# Reading a nanobody interface on a Shewanella DUF3015 protein

The target is a DUF3015 domain-containing protein from Shewanella, possibly represented here by a single domain.

Target sequence: MKHKLWLFGLFSLLIMGKLSAAPQELECVNYFSKLEKPTAQSQFETYTKVGECLKYLPTNRVLLKNIINTYKLIFQVNPSHYHLESFMPFYIENQLIVDEAVRDVVLDEAERQEFFLRLTTAKREFIEGNG

Its binding site combines helical surfaces with the C-terminal loop, G129 to G131. Hydrophobic residues such as F44, P89 and F126 lie among charged ones such as E52, K55 and E85.

The binder is a nanobody that starts as: QVQLVESGGGSVQAGGSLRLSCAASGSPISYLVLAWFRQAPGKGREGVAVISRKTKYADAVKGRFTISQDNAKNTLYLQMNSLKPEDTAMYYCAARYYFGLRGLDFTAEGYEYWGQGTQVTVSS

Computed backbone of the complex, before any changes:
């Protein structure tokens, strides 16, 4: 959107700042709203997308829950904590809101306990530099 | 989306010091793997230092250069001590997200975002 225009018609400068951030955030929301089990081919793309979308998670809790739901689907096929690497920079600094999102999304108690174990294992290995 | 801007380059005598800075925007740098690369005239771009979960250095700069970051200022640094004429190069800040090919930490193809570069010239 290089064709800026008048404030009232388009709110060009103030809204363009929000609009330029909004298209990338909307792309993140759309990507994770599909709730599809990633294939082996698409898993790399999914993990890259998680990394790109981390900056929106403090304020977009729907996106956070959809990412959690995506990991839930991945774990049904391959329960390795290594899938969480791209998410760890956010989790380490935001454990309380992530844990809350996990409780909201992963309703089965046994499955939720396993999810938390994968988070804590991935955190420990990320901090230790293993990987 | 991620933008990187280097500063702090200049000319210095051999044995001197410089500190490079890389201001980042578009993402918290705490979410990124960050690196310094350099390119001497007529040569390819080579990795100098990487900061991720651990710091890593090219052999040629170990013990002389220190990579660090300040998350509050969203800025990456390279402290360069004991500079030698062979350190003369254009220095680039580079970044990527935490998932990707890990064997490429010192390879330019492993990085998605780049600054414009800042020149370092070390005279004998």
């Amino acid at each position: 959107m290089k064709h800026k225009l008048w404030l009232f018609g388009l709110f060009s400068l103030l809204i363009m700042g929000k609009l330029s951030a909004a298209p990338q955030e909307l792309e993140c929301v759309n990507y994770f709203s599909k709730l599809e089990k990633p294939t082996a081919q698409s898993q790399f793309e999914t993990y890259t997308k998680v990394g790109e979308c981390l900056k929106y998670l403090p304020t977009n809790r729907v996106l956070l829950k959809n990412i959690i739901n995506t990991y839930k689907l991945i774990f049904q096929v391959n329960p390795s904590h290594y899938h969480l690497e791209s998410f760890m920079p956010f989790y380490i600094e935001n454990q309380l809101i992530v844990d809350e999102a996990v409780r909201d999304v992963v309703l089965d108690e046994a499955e939720r306990q396993e999810f938390f174990l994968r988070l804590t294992t991935a955190k420990r290995e990320f901090i230790e530099g293993n990987g | 989306q991620v933008q990187l801007v280097e500063s702090g380059g200049g000319s210095v005598q051999a044995g001197g010091s410089l500190r490079l800075s890389c201001a980042a925007s578009g993402s918290p740098i705490s979410y990124l793997v960050l690196a310094w690369f350099r390119q001497a005239p007529g040569k390819g771009r080579e990795g100098v230092a990487v900061i991720s979960r651990k710091t890593k250095y090219a052999d040629a700069v170990k013990g002389r250069f220190t990579i660090s970051q300040d998350n509050a200022k969203n800025t990456l640094y390279l402290q360069m001590n004991s500079l030698k004429p062979e350190d003369t190069a254009m220095y680039y800040c580079a970044a990527r997200y935490y998932f990707g090919l890990r064997g490429l930490d010192f390879t330019a193809e492993g990085y998605e975002y780049w600054g414009q570069g800042t020149q370092v010239t070390v005279s004998s």

Each chain is numbered sequentially, without an antibody numbering scheme. All structures and binding outcomes here are computed, and none comes from an experiment. Each mutant is built on and compared with the current lead, the best design so far, and its edits are kept only if it takes over that role.

## CDR2 and its neighboring loops

What does G26T+R53F do, when CDR1's G26 hydrogen-bonds through its backbone to target K55, and CDR2's R53 contacts target E85, F126, G129 and N130? The predicted effect is negative. T26 keeps the bond, while F53 rests against target I92, F126, I127 and N130. Losing arginine's salt bridge to E85 may contribute, but the edits are not separated.

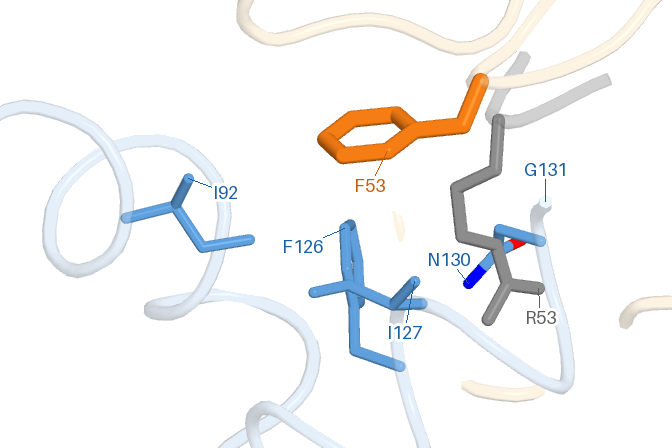
R53F near target I92, F126, I127 and N130, with the old binder laid onto the new pose, the old side chain gray, the new orange and target residues blue. Only one of the repeated predictions is pictured each time, with dashes for its possible hydrogen bonds; the discussion ignores those that don't recur across predictions.

How does T55P+K56R+F99I fare, given that CDR2's T55 and K56 make no lasting contact and CDR3's F99 touches target F44? It is predicted to improve binding and becomes the current lead. R56 reaches target G131, and I99 spreads over target F44, Y47 and T48, although binder R53 loses its salt bridge. The branched isoleucine may fit this helix better.

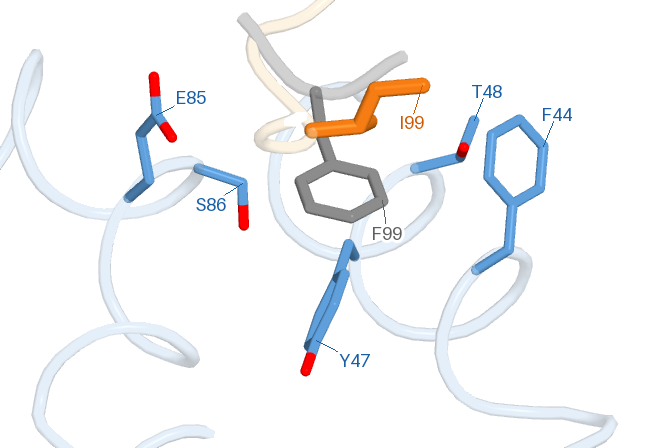
F99I beside target F44, Y47 and T48.

What follows from P28Q+Y31W+Y97R? In CDR1, P28 grazes target K55 and Y31 lies against target L54, K55 and P89, while CDR3's Y97 covers target G51 and E52. The predicted effect is strongly negative. No reliable complex emerges, so contacts cannot show which edit is responsible.

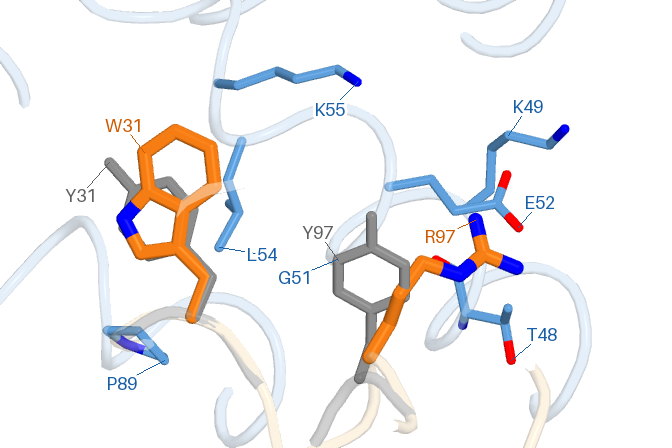
Y31W and Y97R laid onto the earlier pose, near target G51, E52, L54, K55 and P89.

And R53T+Y97H+I99M, replacing residues that touch target F126 and G129, G51 and E52, and F44, Y47 and T48, respectively? This mutant is predicted to impair binding. H97 adds a hydrogen bond to the target's G51 backbone, but T53 keeps only F126 and M99 only F44. Reduced packing may outweigh the new bond.

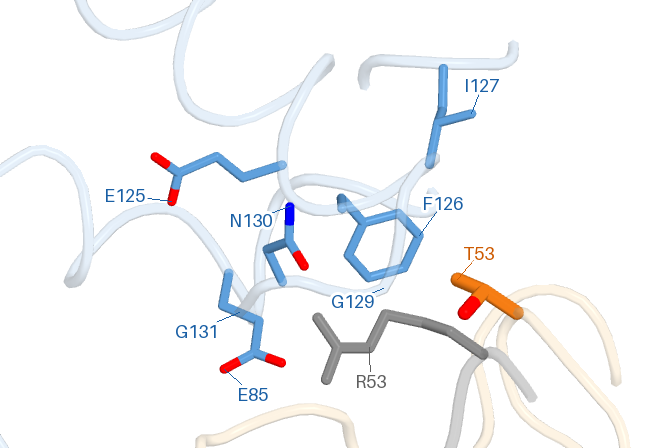
R53T beside target F126 and G129.

## CDR3 and the target's tail

Binder E112, in CDR3, sits near the like charge of target E52, so what does E112Y do? Predicted binding is essentially unchanged, and the current lead stays. Y112 brushes target T48, binder Y98 gains a backbone bond to target S86, and binder I99 loses target F44. Either the repulsion is minor or these changes offset one another.

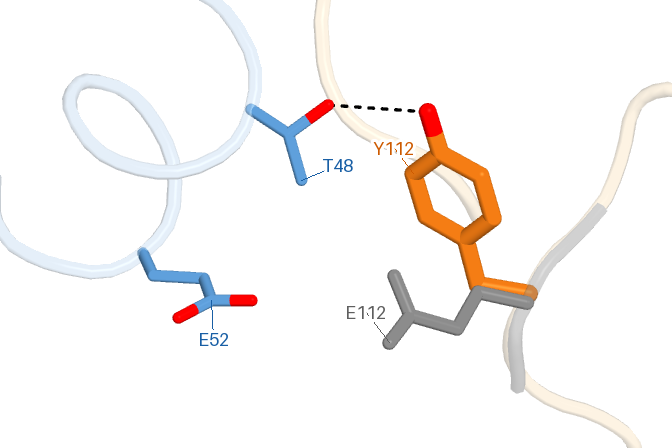
E112Y near target T48 and E52.

What happens with Y98V, where the CDR3 tyrosine nestles against target E85, P89 and F126? The edit is predicted to impair binding severely. The mutant has no dependable placement, perhaps because valine is too short to span those residues.

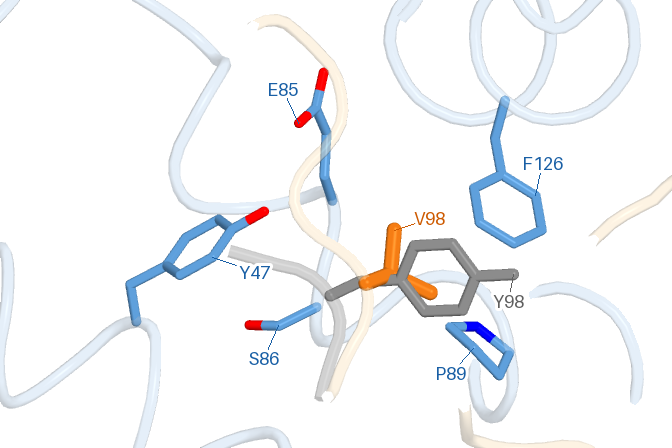
Y98V among target E85, P89 and F126.

Binder R56 lies against target G131 and hydrogen-bonds to its backbone, so what comes of reverting it with R56K? The predicted effect is positive, making this the current lead, with T55P+F99I retained. K56 keeps the bond without the packing, and binder P28 settles against target K55. These small shifts do not clearly explain the gain.

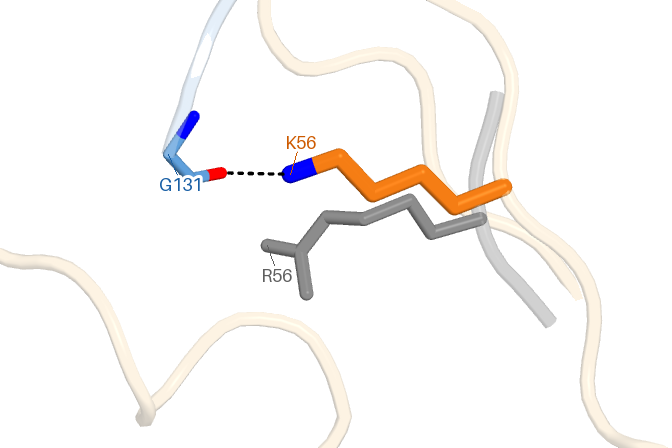
R56K next to target G131.

How about G100K, at a CDR3 glycine whose backbone hydrogen-bonds to target E85? Here the predicted effect is strongly negative. K100 keeps that bond and touches target Y82, but binder R53 and K54 lose target G129, and R53 loses its bond to target N130. Making room for a side chain may pull CDR2 from the tail.

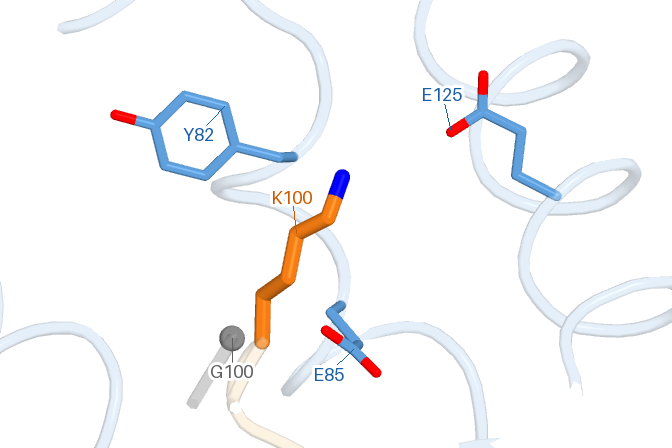
G100K near target Y82, E85 and E125.

What if Y98Q puts an amide where the binder's ring meets target E85, P89 and F126? It is predicted to impair binding greatly, leaving no trustworthy bound structure. Together with the valine result, this suggests a need for a broad aromatic surface.

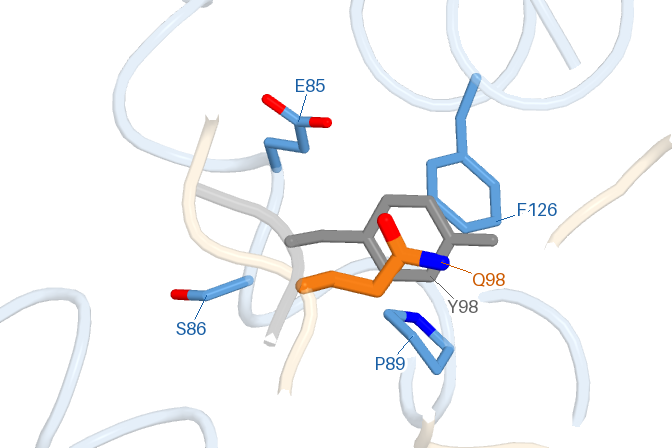
Y98Q among target E85, S86, P89 and F126.

## CDR1 and the helical face

Binder Y31 now contacts target L54, K55, P89 and F90, so what does removing its hydroxyl with Y31F do? The predicted effect is negative. F31 loses F90, and several other CDR1 and CDR2 contacts lapse. The hydroxyl may help seat the ring, though no hydrogen bond to the target is apparent.

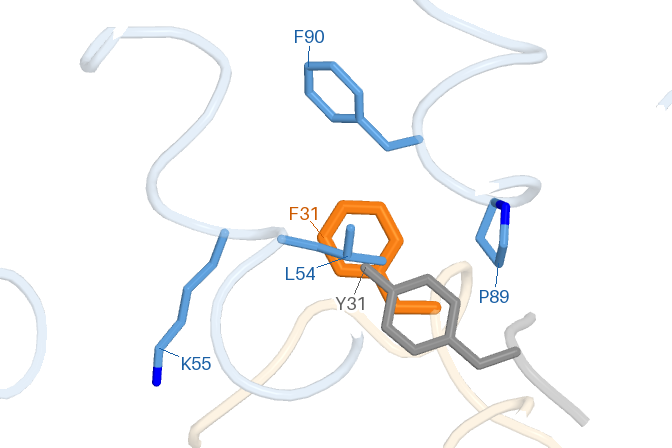
Y31F against target L54, K55, P89 and F90.

Where does K56S+I99F lead, with binder K56 bonded to target G131 and binder I99 resting on target Y47 and T48? The pair is predicted to impair binding. S56 scarcely reaches G131, F99 moves to target F44, and binder R102 loses G131. Either serine's short reach or the displaced packing could be responsible.

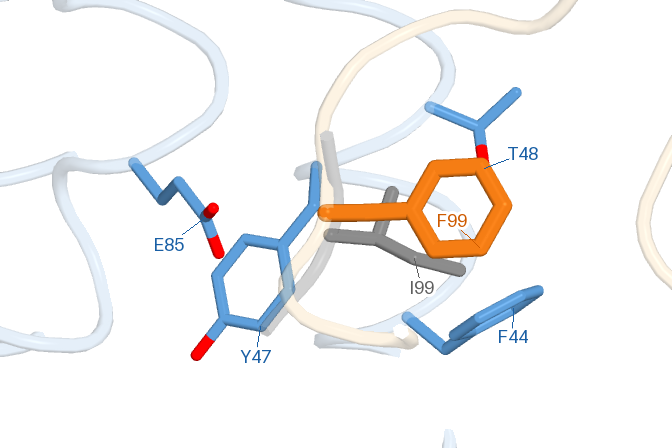
I99F near target F44, Y47, T48 and E85.

What about Y31R+I99P, which replaces the binder's ring on target L54, K55, P89 and F90 and its isoleucine on target Y47 and T48? The predicted effect is sharply negative, with no credible docking arrangement. Arginine may suit the largely nonpolar patch poorly, and proline may distort CDR3.

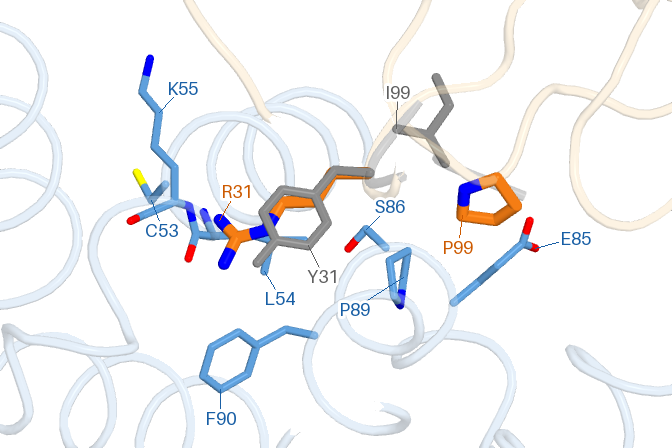
Y31R and I99P laid onto the earlier pose, near target L54, K55, E85, S86, P89 and F90.

How does G26E+L101E behave, when binder G26 bonds to target K55 and CDR3's L101 leans on target F44? It is predicted to impair binding substantially. E26 preserves the backbone bond, but E101 leaves F44 and skims target E85, while CDR2 loses tail contacts. Trading hydrophobic packing for an acid near another acid is a plausible cost.

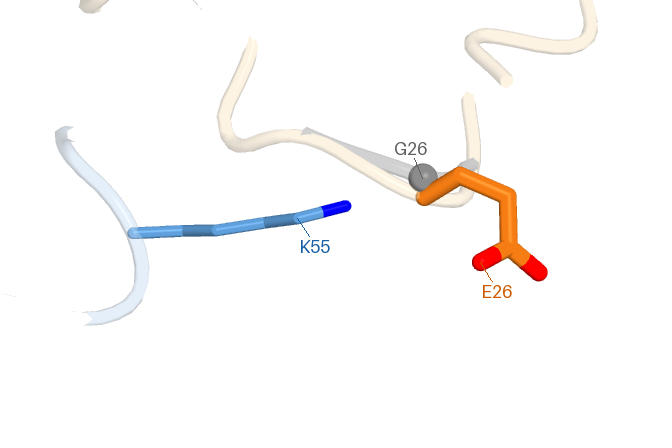
G26E beside target K55, with the old binder laid onto the new pose.

## Around the rim of the site

Binder K54 hydrogen-bonds to the backbone of target E128 and lies along target G129, so what does K54N change? Its predicted effect is negative. N54 only grazes both residues, suggesting that lysine's length matters here.

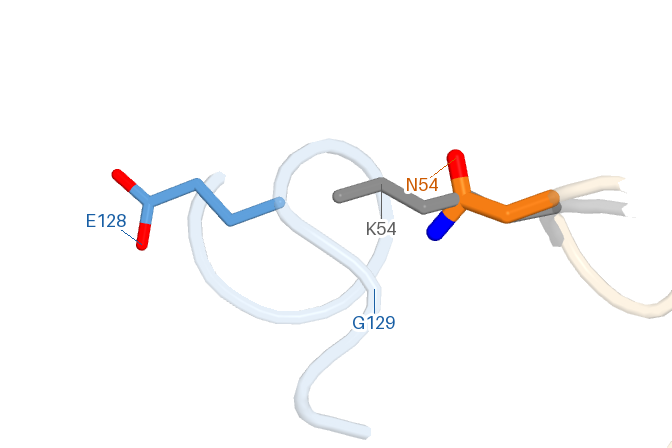
K54N beside target E128 and G129.

What does I99F do alone, at the binder's contact with target Y47 and T48? It is predicted to impair binding. F99 again exchanges those partners for target F44. This isolates a preference for isoleucine, probably because its shape fits against Y47 and T48.

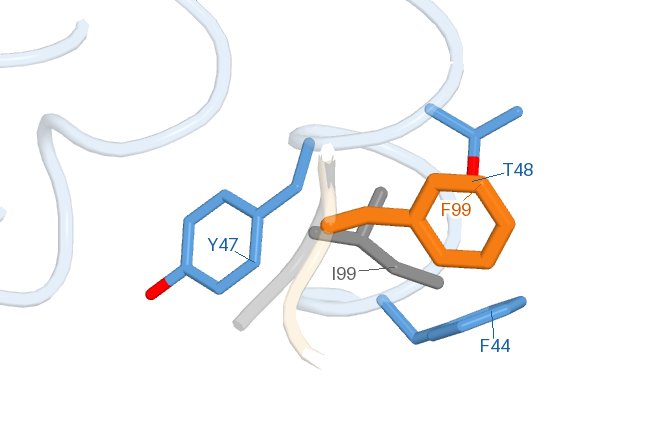
I99F beside target F44, Y47 and T48.

What results from P28R+E112D, with binder P28 against target K55 and binder E112 near target E52? The predicted effect is positive, and this mutant becomes the current lead. R28 forms a salt bridge with target E93, the shorter D112 stays clear of the target, and binder K54 gains a bond to target N130. Better charge matching is a likely reason, though neither edit is tested alone.

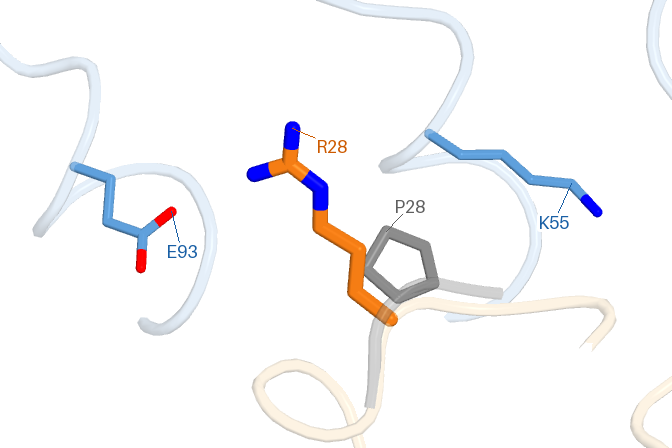
P28R near target K55 and E93.

How does K54H+K56T+Y97L compare, when the old residues respectively contact target G129 and N130, brush G131, and cover G51 and E52? It is predicted to impair binding severely. H54 bonds instead to the target's I127 backbone, T56 has no lasting partner, and L97 keeps both contacts. Binder I99 also loses target Y47 and T48, which may help outweigh new polar contacts elsewhere.

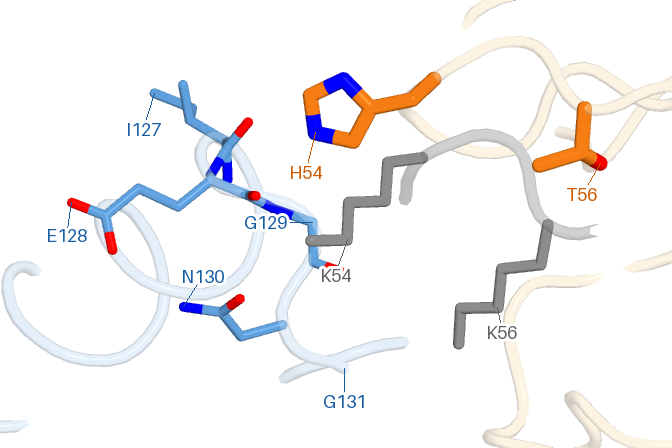
K54H and K56T along target I127 to G131.

And Y97W+R102Y, where binder Y97 covers target G51 and E52, and CDR3's R102 forms a salt bridge with target E85 and touches G131? The predicted effect is strongly negative. W97 adds target T48, but Y102 makes no sustained contact, and CDR2 loses its bonds to target N130. Losing R102 may be costly even though binder R53 now pairs with E85, or tryptophan's bulk may shift the fit.

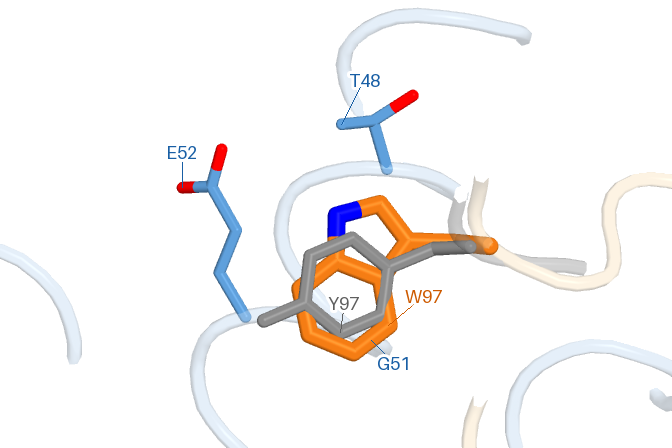
Y97W against target T48, G51 and E52.

## The interface as a whole

The best design carries P28R+T55P+F99I+E112D and is predicted to bind far better than the start, with a confidently modelled interface.

Final sequence: QVQLVESGGGSVQAGGSLRLSCAASGSRISYLVLAWFRQAPGKGREGVAVISRKPKYADAVKGRFTISQDNAKNTLYLQMNSLKPEDTAMYYCAARYYIGLRGLDFTAEGYDYWGQGTQVTVSS

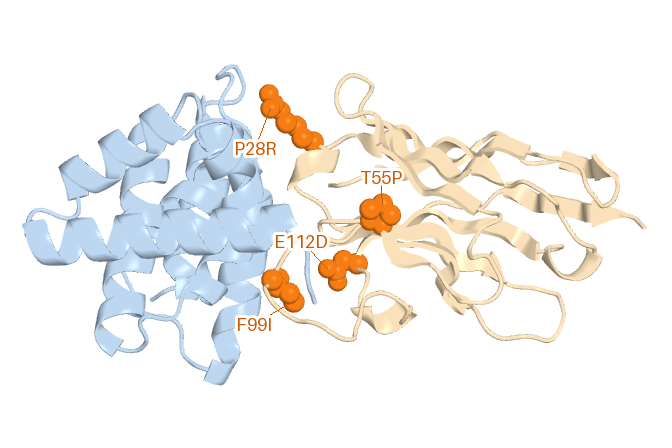
The final complex, with the target pale blue, the binder pale orange and side chains that differ from the start as orange spheres.

The predictions favor a binder with tyrosine at 98 against target P89 and F126, tyrosine at 31 against target L54, K55 and P89, and isoleucine at 99 against target Y47 and T48. Single edits support these choices, as well as glycine at 100 and lysines at 54 and 56 facing the target's tail.

On the less direct evidence of combined edits, they also favor binder R28 and R102 opposite target E93 and E85, binder R53 along the tail, binder Y97 over target G51 and E52, and hydrophobic binder L101 on target F44. They argue against removing the ring at 98, crowding 100 with lysine, shortening 54, placing an acid at 101, and adding a local contact at the expense of CDR2's hold on the tail.